# Nanobody design against a Pseudoalteromonas rubra phage tail protein

The target was a phage tail protein from Pseudoalteromonas rubra.

Target sequence: MKLKKLANLKNVRIEMPIDFELGGVAFKFTALVKLVTQADIDDINKNKTSDPEIVSQLLVGWTGFTDEGEDVPYSQGVKAEMLAFPGIANRLATACLQAQYAVQEKN

Starting nanobody: QVQLQESGGGLVQPGGSLRLSCAASGDISSFYFMGWYRQSPGKQRELVATIGSFGSTFHVYSVKGRFTISRENAKNAWYLQMNSLKPEDTGVYYCHAVLRYLPGSWGQGTQVTVSS

Folding the sequences together gives this model.
Amino acid sequence: MKLKKLANLKNVRIEMPIDFELGGVAFKFTALVKLVTQADIDDINKNKTSDPEIVSQLLVGWTGFTDEGEDVPYSQGVKAEMLAFPGIANRLATACLQAQYAVQEKN
Amino acid sequence: QVQLQESGGGLVQPGGSLRLSCAASGDISSFYFMGWYRQSPGKQRELVATIGSFGSTFHVYSVKGRFTISRENAKNAWYLQMNSLKPEDTGVYYCHAVLRYLPGSWGQGTQVTVSS
């Protein structure tokens, strides 16, 4: 890597608000999304990567996720359960891709 | 292929308002999100606002509370309502659509000039 400060971008997590309903069930939390390159996005399109696969690659955490008042820590198991529903997978994949273009400096 | 065309730019005084439109032709059934970007002469293109296919929006801090991105699904159109315009908002405004399985698409741009 010729520009060494680019290595710090691998540690960036984009905070992306999630707030939707599916079948009357609410999903509200802050997604932590991995920052990727334009080449990575181009590969997603070229390979016809599915919505669950996009989320598996780009969603790396969350905060503020609750279920009946109880905190839901990020886990691969809970993530996999959500991704089994096409409507959830599509919404999360959309947010993960949108996050790549919404990165900005803090105040 | 999707083709995008911006409109609604112009010359306005500080404090004025403009509404930009982005019209799509072609198949946008697979779109993930759309964004408005702007570019001043000699500067890099910068994000202004985005809207996802399910209506989630994001506005950069410098325009939050002044600009509003929206979508009108029935007309394959997106809008940027720009209120309380400042001279630093001057630039060429572009719409950008990101599609499932397809390369992103850019419009040709519309000039916004905020000057007394």
């Amino acid at each position: 890597m010729k520009l060494k400060k680019l290595a710090n971008l691998k540690n960036v997590r984009i905070e992306m608000p999630i707030d939707f309903e599916l079948g009357g069930v609410a999903f509200k939390f802050t997604a932590l999304v991995k920052l990727v390159t334009q080449a990575d996005i181009d590969d997603i399109n070229k390979n016809k990567t599915s919505d669950p696969e996009i989320v598996s690659q780009l969603l790396v955490g969350w905060t503020g996720f609750t279920d009946e008042g109880e905190d839901v820590p990020y886990s691969q198991g809970v993530k996999a359960e959500m991704l089994a529903f096409p409507g959830i997978a599509n919404r999360l994949a959309t947010a993960c891709l949108q996050a790549q273009y919404a990165v900005q400096e803090k105040n | 292929q999707v083709q995008l065309q911006e409109s609604g730019g112009g010359l306005v005084q500080p404090g004025g308002s403009l509404r930009l439109s982005c019209a799509a032709s072609g198949d946008i059934s697979s779109f993930y999100f759309m964004g408005w970007y702007r570019q001043s002469p000699g500067k890099q293109r910068e994000l202004v606002a985005t809207i996802g296919s399910f209506g989630s929006t994001f506005h950069v801090y410098s325009v939050k509370g002044r600009f509003t991105i929206s979508r009108e699904n029935a007309k394959n159109a997106w809008y940027l309502q720009m209120n309380s315009l400042k001279p630093e908002d001057t630039g060429v405004y572009y719409c950008h659509a990101v599609l499932r399985y397809l390369p992103g698409s850019w419009g040709q741009g519309t000039q916004v000039t905020v000057s007394s």

All structures and binding outcomes described here were computed, not measured.

## CDR1 and the neighbouring CDR2 loop

The first design changed binder Phe33 to Tyr in CDR1 (numbering is sequential along each chain) and was predicted to be harmful. Neither it nor the starting nanobody could be placed reliably on the target, so no contact explained the cost of the added hydroxyl.

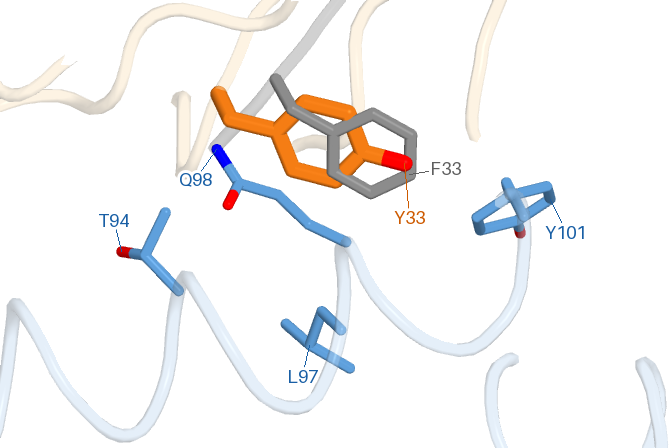
Binder Phe33 to Tyr, with the old side chain in gray, the new one in orange, and target Thr94, Leu97, Gln98 and Tyr101 in blue. In every panel, a dashed line is a polar contact in that particular model; a bond that most other predictions lack is treated as absent in the text.

Changing binder Tyr32 to Pro was also predicted to be harmful. Proline removes the aromatic ring and restricts the backbone, but with the binding mode still unresolved, the cause stayed uncertain.

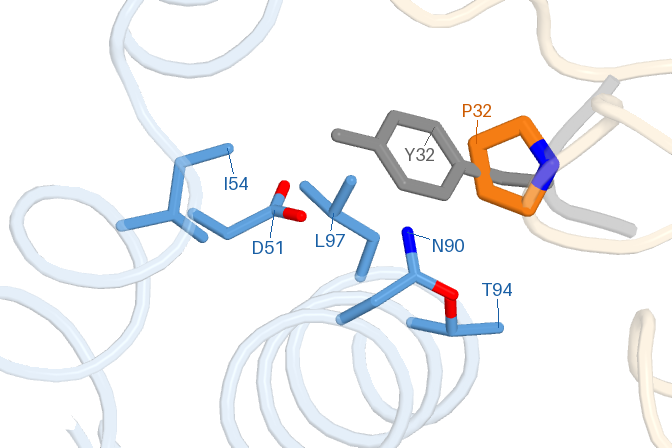
Binder Tyr32 to Pro, with target Asp51, Thr94 and Leu97.

Binder Phe33 to Pro likewise came out as harmful in the prediction. Again there was no dependable pose to interpret, and the starting nanobody remained the incumbent.

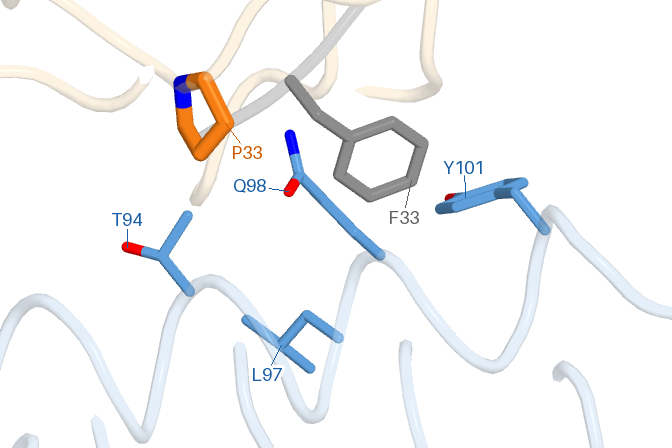
Binder Phe33 to Pro, with target Leu97, Gln98 and Tyr101.

In CDR2, binder Gly52 to His was predicted to be harmful. Adding a polar ring where there had been no side chain left the nanobody's placement unsettled.

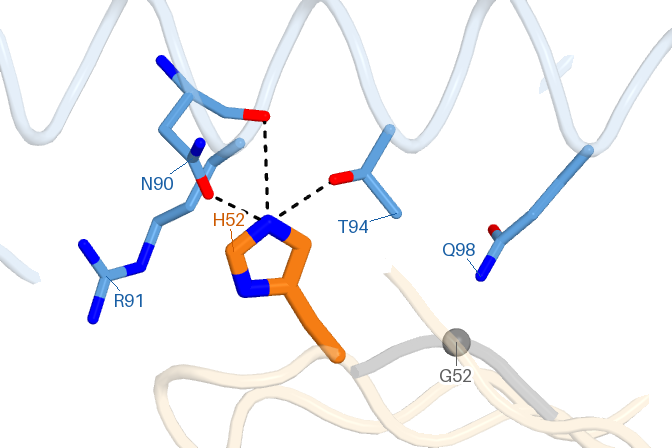
Binder Gly52 to His, with target Arg91, Thr94 and Gln98.

At the same position, Gly52 to Phe was predicted to be very helpful, and this design became the incumbent. A credible pose emerged, with the ring resting against Thr94 and Gln98 on a target helix. Phenylalanine probably supplied a nonpolar face that glycine lacked and the smaller, more polar histidine could not match.

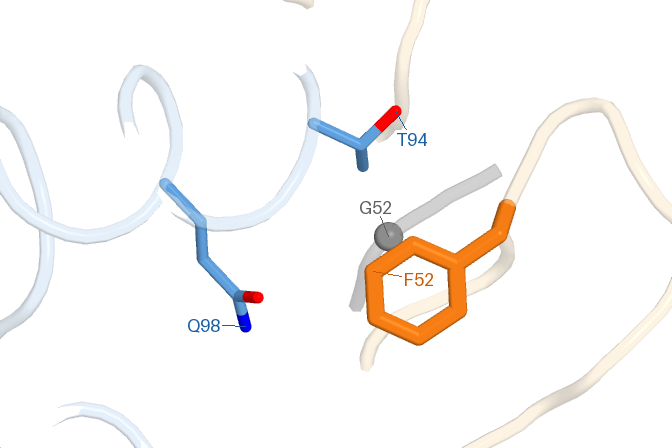
Binder Gly52 to Phe, with target Thr94 and Gln98.

With Phe52 carried forward, binder Phe54 to Asp was predicted to be very harmful. The old ring had lain against target Arg91 and Thr94, and without it the pose became uncertain. Although aspartate can pair with arginine, this site seemed to need a broad packing surface more than a charge.

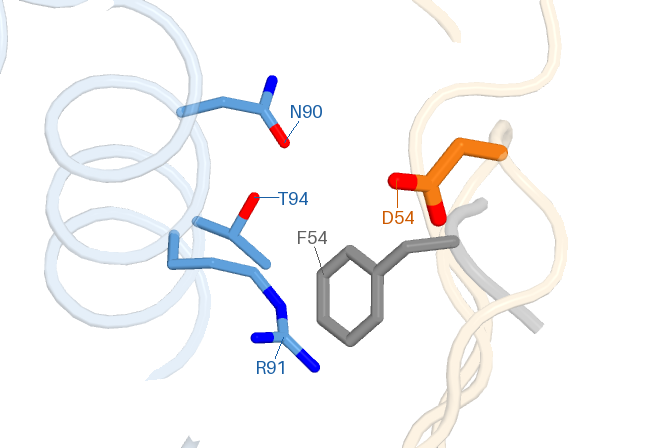
Binder Phe54 to Asp, with target Asn90, Arg91 and Thr94.

The next design, binder Ser53 to Thr, was computed to be very harmful too. Both side chains only grazed target Asn90, so the contacts did not explain the loss. The extra methyl group may have disturbed the loop between binder Phe52 and Phe54.

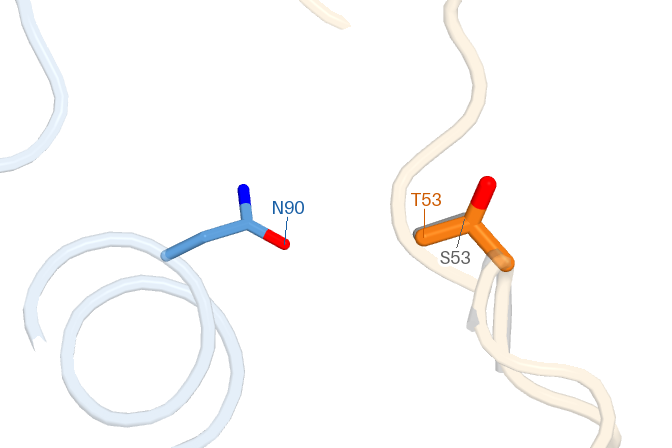
Binder Ser53 to Thr, with target Asn90.

## The loops around target Thr94

In CDR1, binder Tyr32 to Asp was predicted to be helpful and joined Phe52 in the incumbent. Tyrosine had hydrogen-bonded to target Asp51 and leaned on Thr94 and Leu97, whereas aspartate touched only Thr94. The pose shifted, and the backbone of binder Leu102 lost its hydrogen bond to target Asn45.

In exchange, the framework engaged. Binder Tyr37 packed against target Tyr101 and hydrogen-bonded to its backbone, while binder Leu47 met target Ala102. The benefit may therefore have come from how the shorter side chain let the whole nanobody settle.

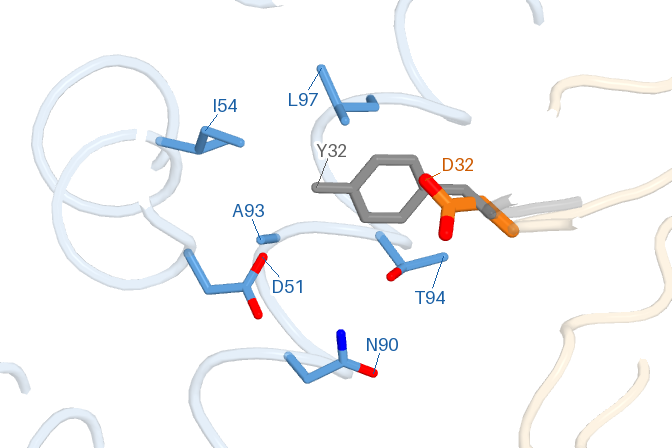
Binder Tyr32 to Asp, with target Asp51, Thr94 and Leu97.

Binder Phe54 to Ile gave a design in which the change was predicted to be very harmful. In the incumbent, the ring reached target Phe20 as well as Arg91 and Thr94; with isoleucine, no reliable pose remained. Together with the aspartate result, this suggested a need for a large, flat ring, since hydrophobicity alone was not enough.

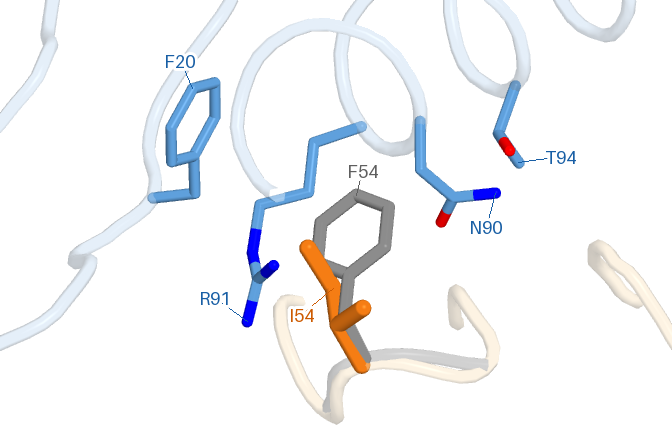
Binder Phe54 to Ile, laid onto the earlier design's pose, with target Phe20, Arg91 and Thr94.

## CDR3 and its base

Binder Leu99 to Ile was predicted to be helpful and was carried forward with Asp32 and Phe52. Neither side chain made lasting contact with the target, but the neighbours gained packing: binder Arg100 against target Leu97, and binder Tyr101 against target Ile44. Isoleucine branches closer to the backbone and may have favored a loop shape that presented those residues better.

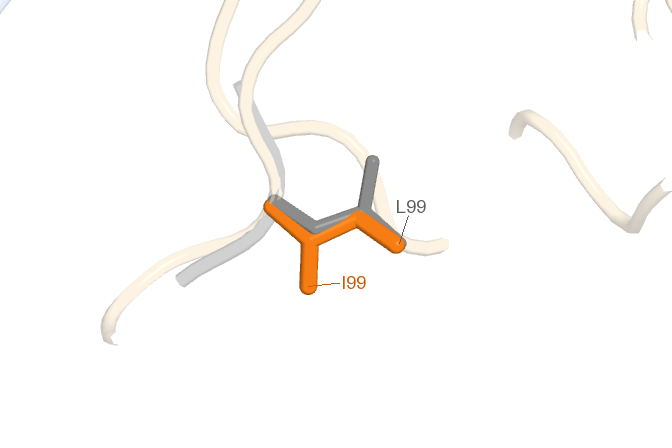
Binder Leu99 to Ile, with no target residue close enough to be drawn.

At the base of the loop, binder His96 to Tyr was modelled as harmful. Both rings sat against target Tyr101, so the contacts offered no clear reason. The larger ring may have fitted less comfortably.

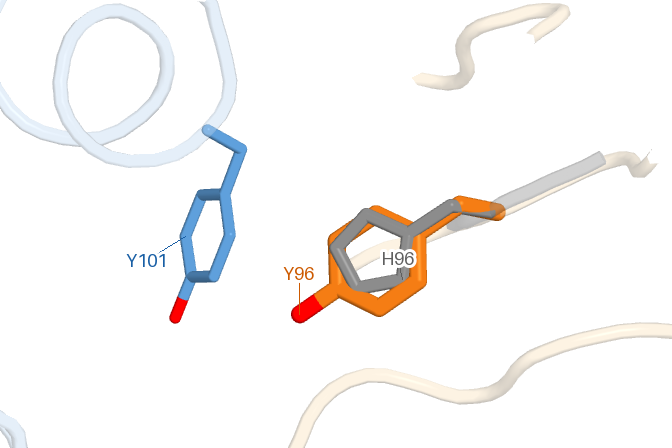
Binder His96 to Tyr, with target Tyr101.

## CDR2 along the target helix and strand

Reverting binder Phe52 to Gly was predicted to be very harmful. The ring had covered target Thr94, Ala95 and Gln98, while glycine scarcely reached Gln98. As the pose shifted, binder Asp32 lost target Thr94, and binder Phe54 lost target Phe20 and Thr94. The ring at position 52 thus appeared to hold both CDR1 and CDR2 in place.

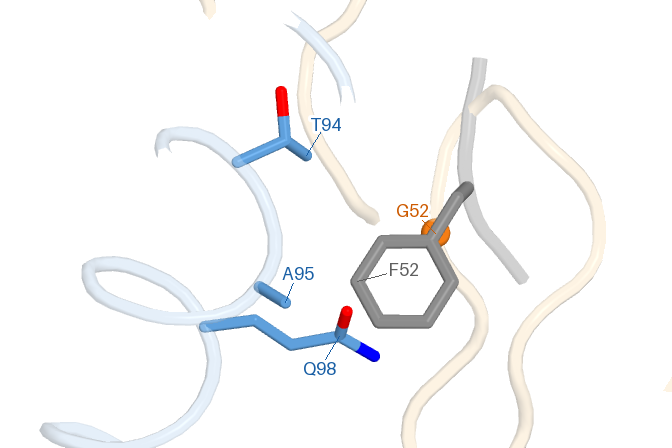
Binder Phe52 to Gly, with target Thr94, Ala95 and Gln98.

Farther along CDR2, binder Phe58 to Met was predicted to be harmless, with no real gain, so the incumbent kept phenylalanine. Either side chain rested on Pro17 in a target strand, suggesting that a flexible nonpolar chain could serve here as well as a ring.

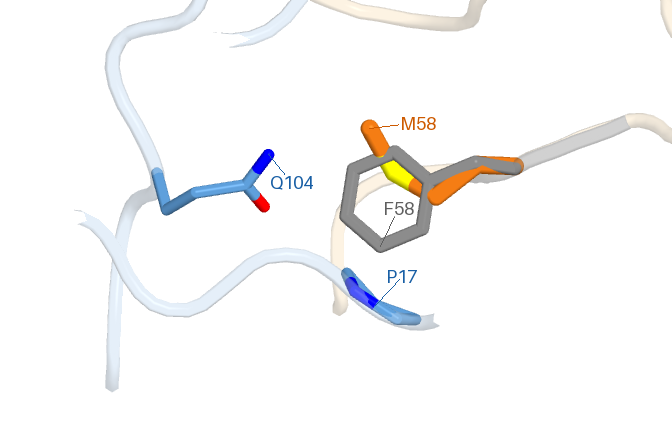
Binder Phe58 to Met, with target Pro17 and Gln104.

## The surface around target Asp51

Binder Asp32 to Arg was predicted to be very harmful. Where aspartate had only touched target Thr94, arginine hydrogen-bonded to it, formed a salt bridge with Asp51 and packed against Leu97. Binder Arg100 also gained a hydrogen bond to target Asn90, and the backbones of binder Tyr101 and Leu102 bonded to target Asn45.

The losses fell on CDR2. Binder Phe52 left target Ala95, binder Phe54 left target Phe20, and binder Ser56 lost its hydrogen bond to the backbone of target Asp19. Like the original tyrosine, arginine reached target Asp51 while CDR3 bonded to Asn45, so a long side chain here may have encouraged a less favorable seating. The new polar contacts apparently did not make up for the loosened CDR2.

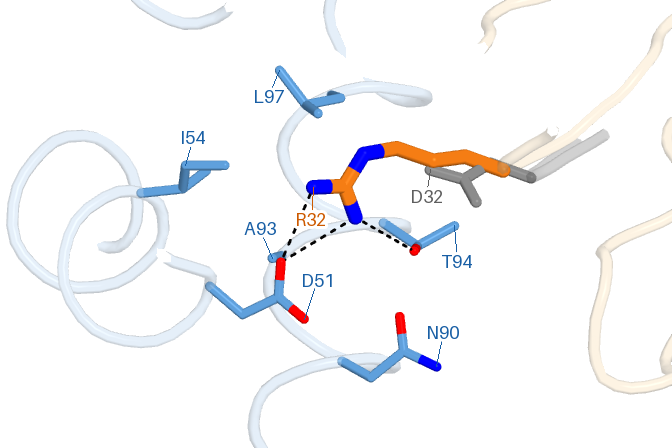
Binder Asp32 to Arg, with target Asp51, Thr94 and Leu97.

In CDR3, the prediction for binder Tyr101 to Glu was that it would be very harmful. Tyrosine had spread across target Ile44, Asn45, Lys48 and Thr49 and hydrogen-bonded to the Thr49 backbone. Glutamate held no stable contact, and the nanobody adopted a different pose. A flexible acid probably could not replace the ring's broad surface, even with a lysine nearby.

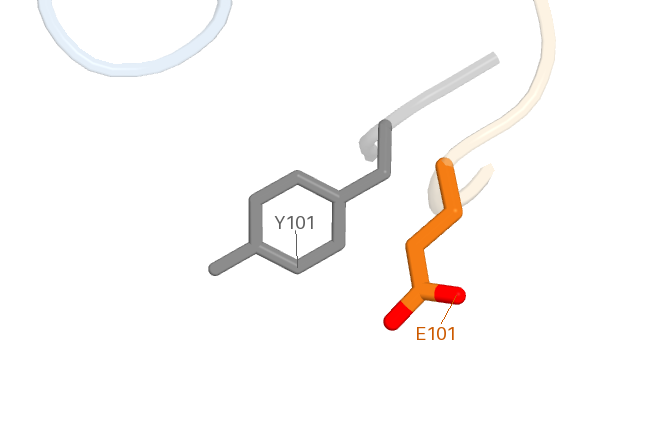
Binder Tyr101 to Glu, with the old binder laid onto the new pose and no target residue near enough to be drawn.

## The helix face from target Thr94 to Tyr101

Binder Phe33 to Tyr, now made on the incumbent carrying Asp32, Phe52 and Ile99, was again predicted to be harmful. Phenylalanine had contacted target Leu97, Gln98 and Tyr101. Tyrosine kept only Gln98, and binder Asp32 lost target Thr94. The hydroxyl may have kept the ring from settling fully against the helix.

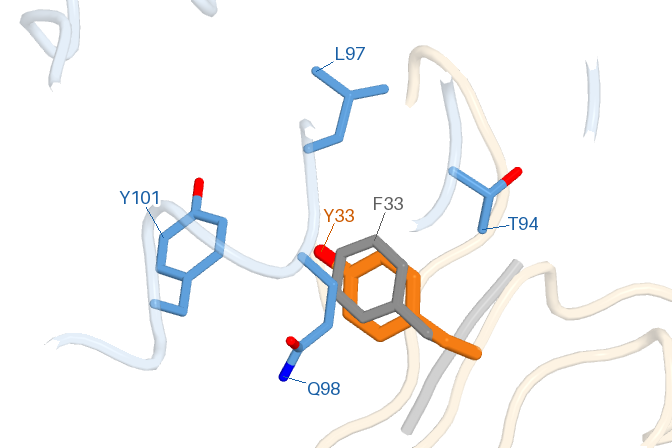
Binder Phe33 to Tyr, with target Thr94, Leu97, Gln98 and Tyr101.

The same exchange in CDR2, binder Phe52 to Tyr, was predicted to be harmless but did not displace the incumbent. Packing against target Thr94, Ala95 and Gln98 was preserved. This position seemed to need the six-membered ring while leaving room for a hydroxyl.

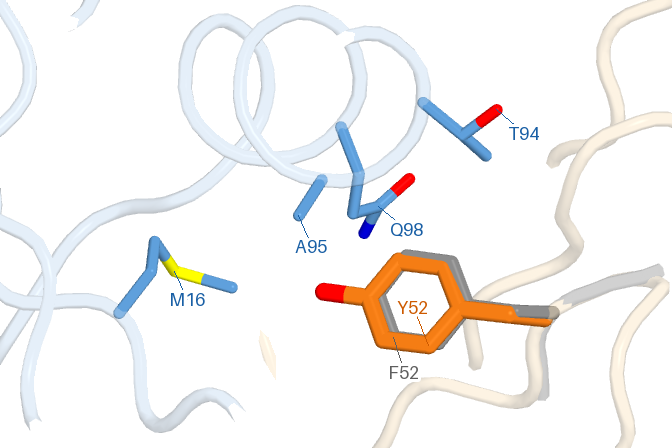
Binder Phe52 to Tyr, with target Met16, Thr94, Ala95 and Gln98.

Changing binder Arg100 to Lys was predicted to be very harmful. Arginine had formed a salt bridge with target Asp51, hydrogen-bonded to Thr94 and lain against Leu97. Lysine kept the charge but had no persistent contact, and the pose changed. Arginine's flat guanidinium group probably linked these partners in a way that a lone amine could not.

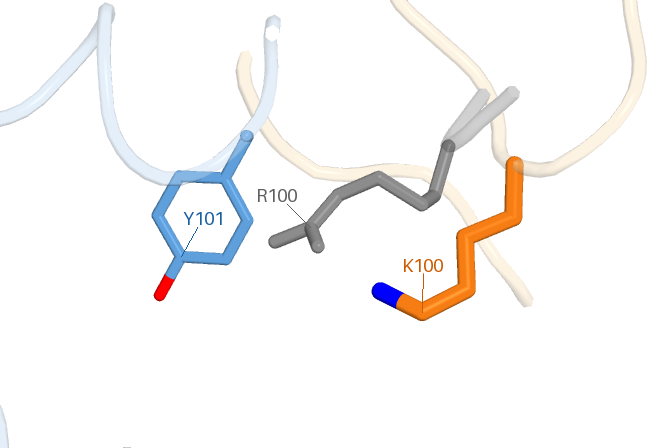
Binder Arg100 to Lys, with the old binder laid onto the new pose and target Tyr101 drawn.

## The whole interface

The best design combined Tyr32 to Asp, Gly52 to Phe and Leu99 to Ile. It was predicted to be far better than the starting nanobody and had a confidently modelled interface.

Final nanobody: QVQLQESGGGLVQPGGSLRLSCAASGDISSFDFMGWYRQSPGKQRELVATIFSFGSTFHVYSVKGRFTISRENAKNAWYLQMNSLKPEDTGVYYCHAVIRYLPGSWGQGTQVTVSS

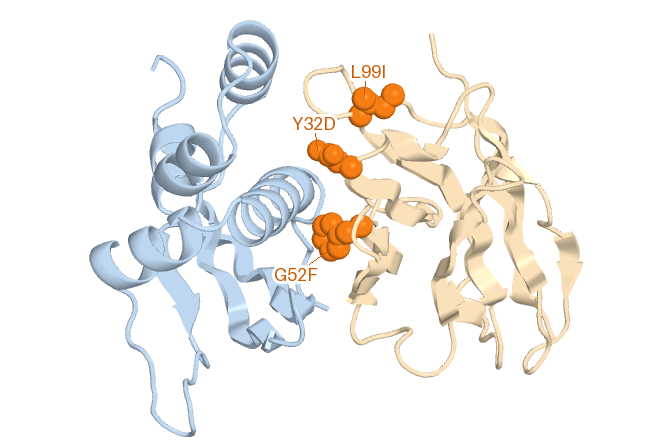
The final complex, with the target in pale blue, the binder in pale orange and the side chains that differ from the start as orange spheres.

The predictions favored aromatic packing along the target helix from Arg91 to Tyr101. On the binder, that meant Phe or Tyr at position 52, Phe at 33, and Phe at 54, which also reached target Phe20. In CDR3, they favored Arg100 to link target Asp51 with that helix, and Tyr101 to cover the target patch around Ile44 and Thr49.

The preferred supporting residues on the binder were Asp32, Ser53, His96 and Ile99, while position 58 accepted Phe or Met. Binder Tyr37, Gln44, Leu47, Thr50 and Ser56 also contacted the target but were never varied, so their best side chains remained unknown.

The predictions argued against Gly or His at binder position 52, Tyr or Pro at 33, and Pro or a long side chain at 32. They strongly disfavored giving up the rings at 54 and 101, as well as the seemingly conservative Ser53 to Thr and Arg100 to Lys. Overall, they favored keeping CDR2 seated on the target over adding polar contacts at its expense.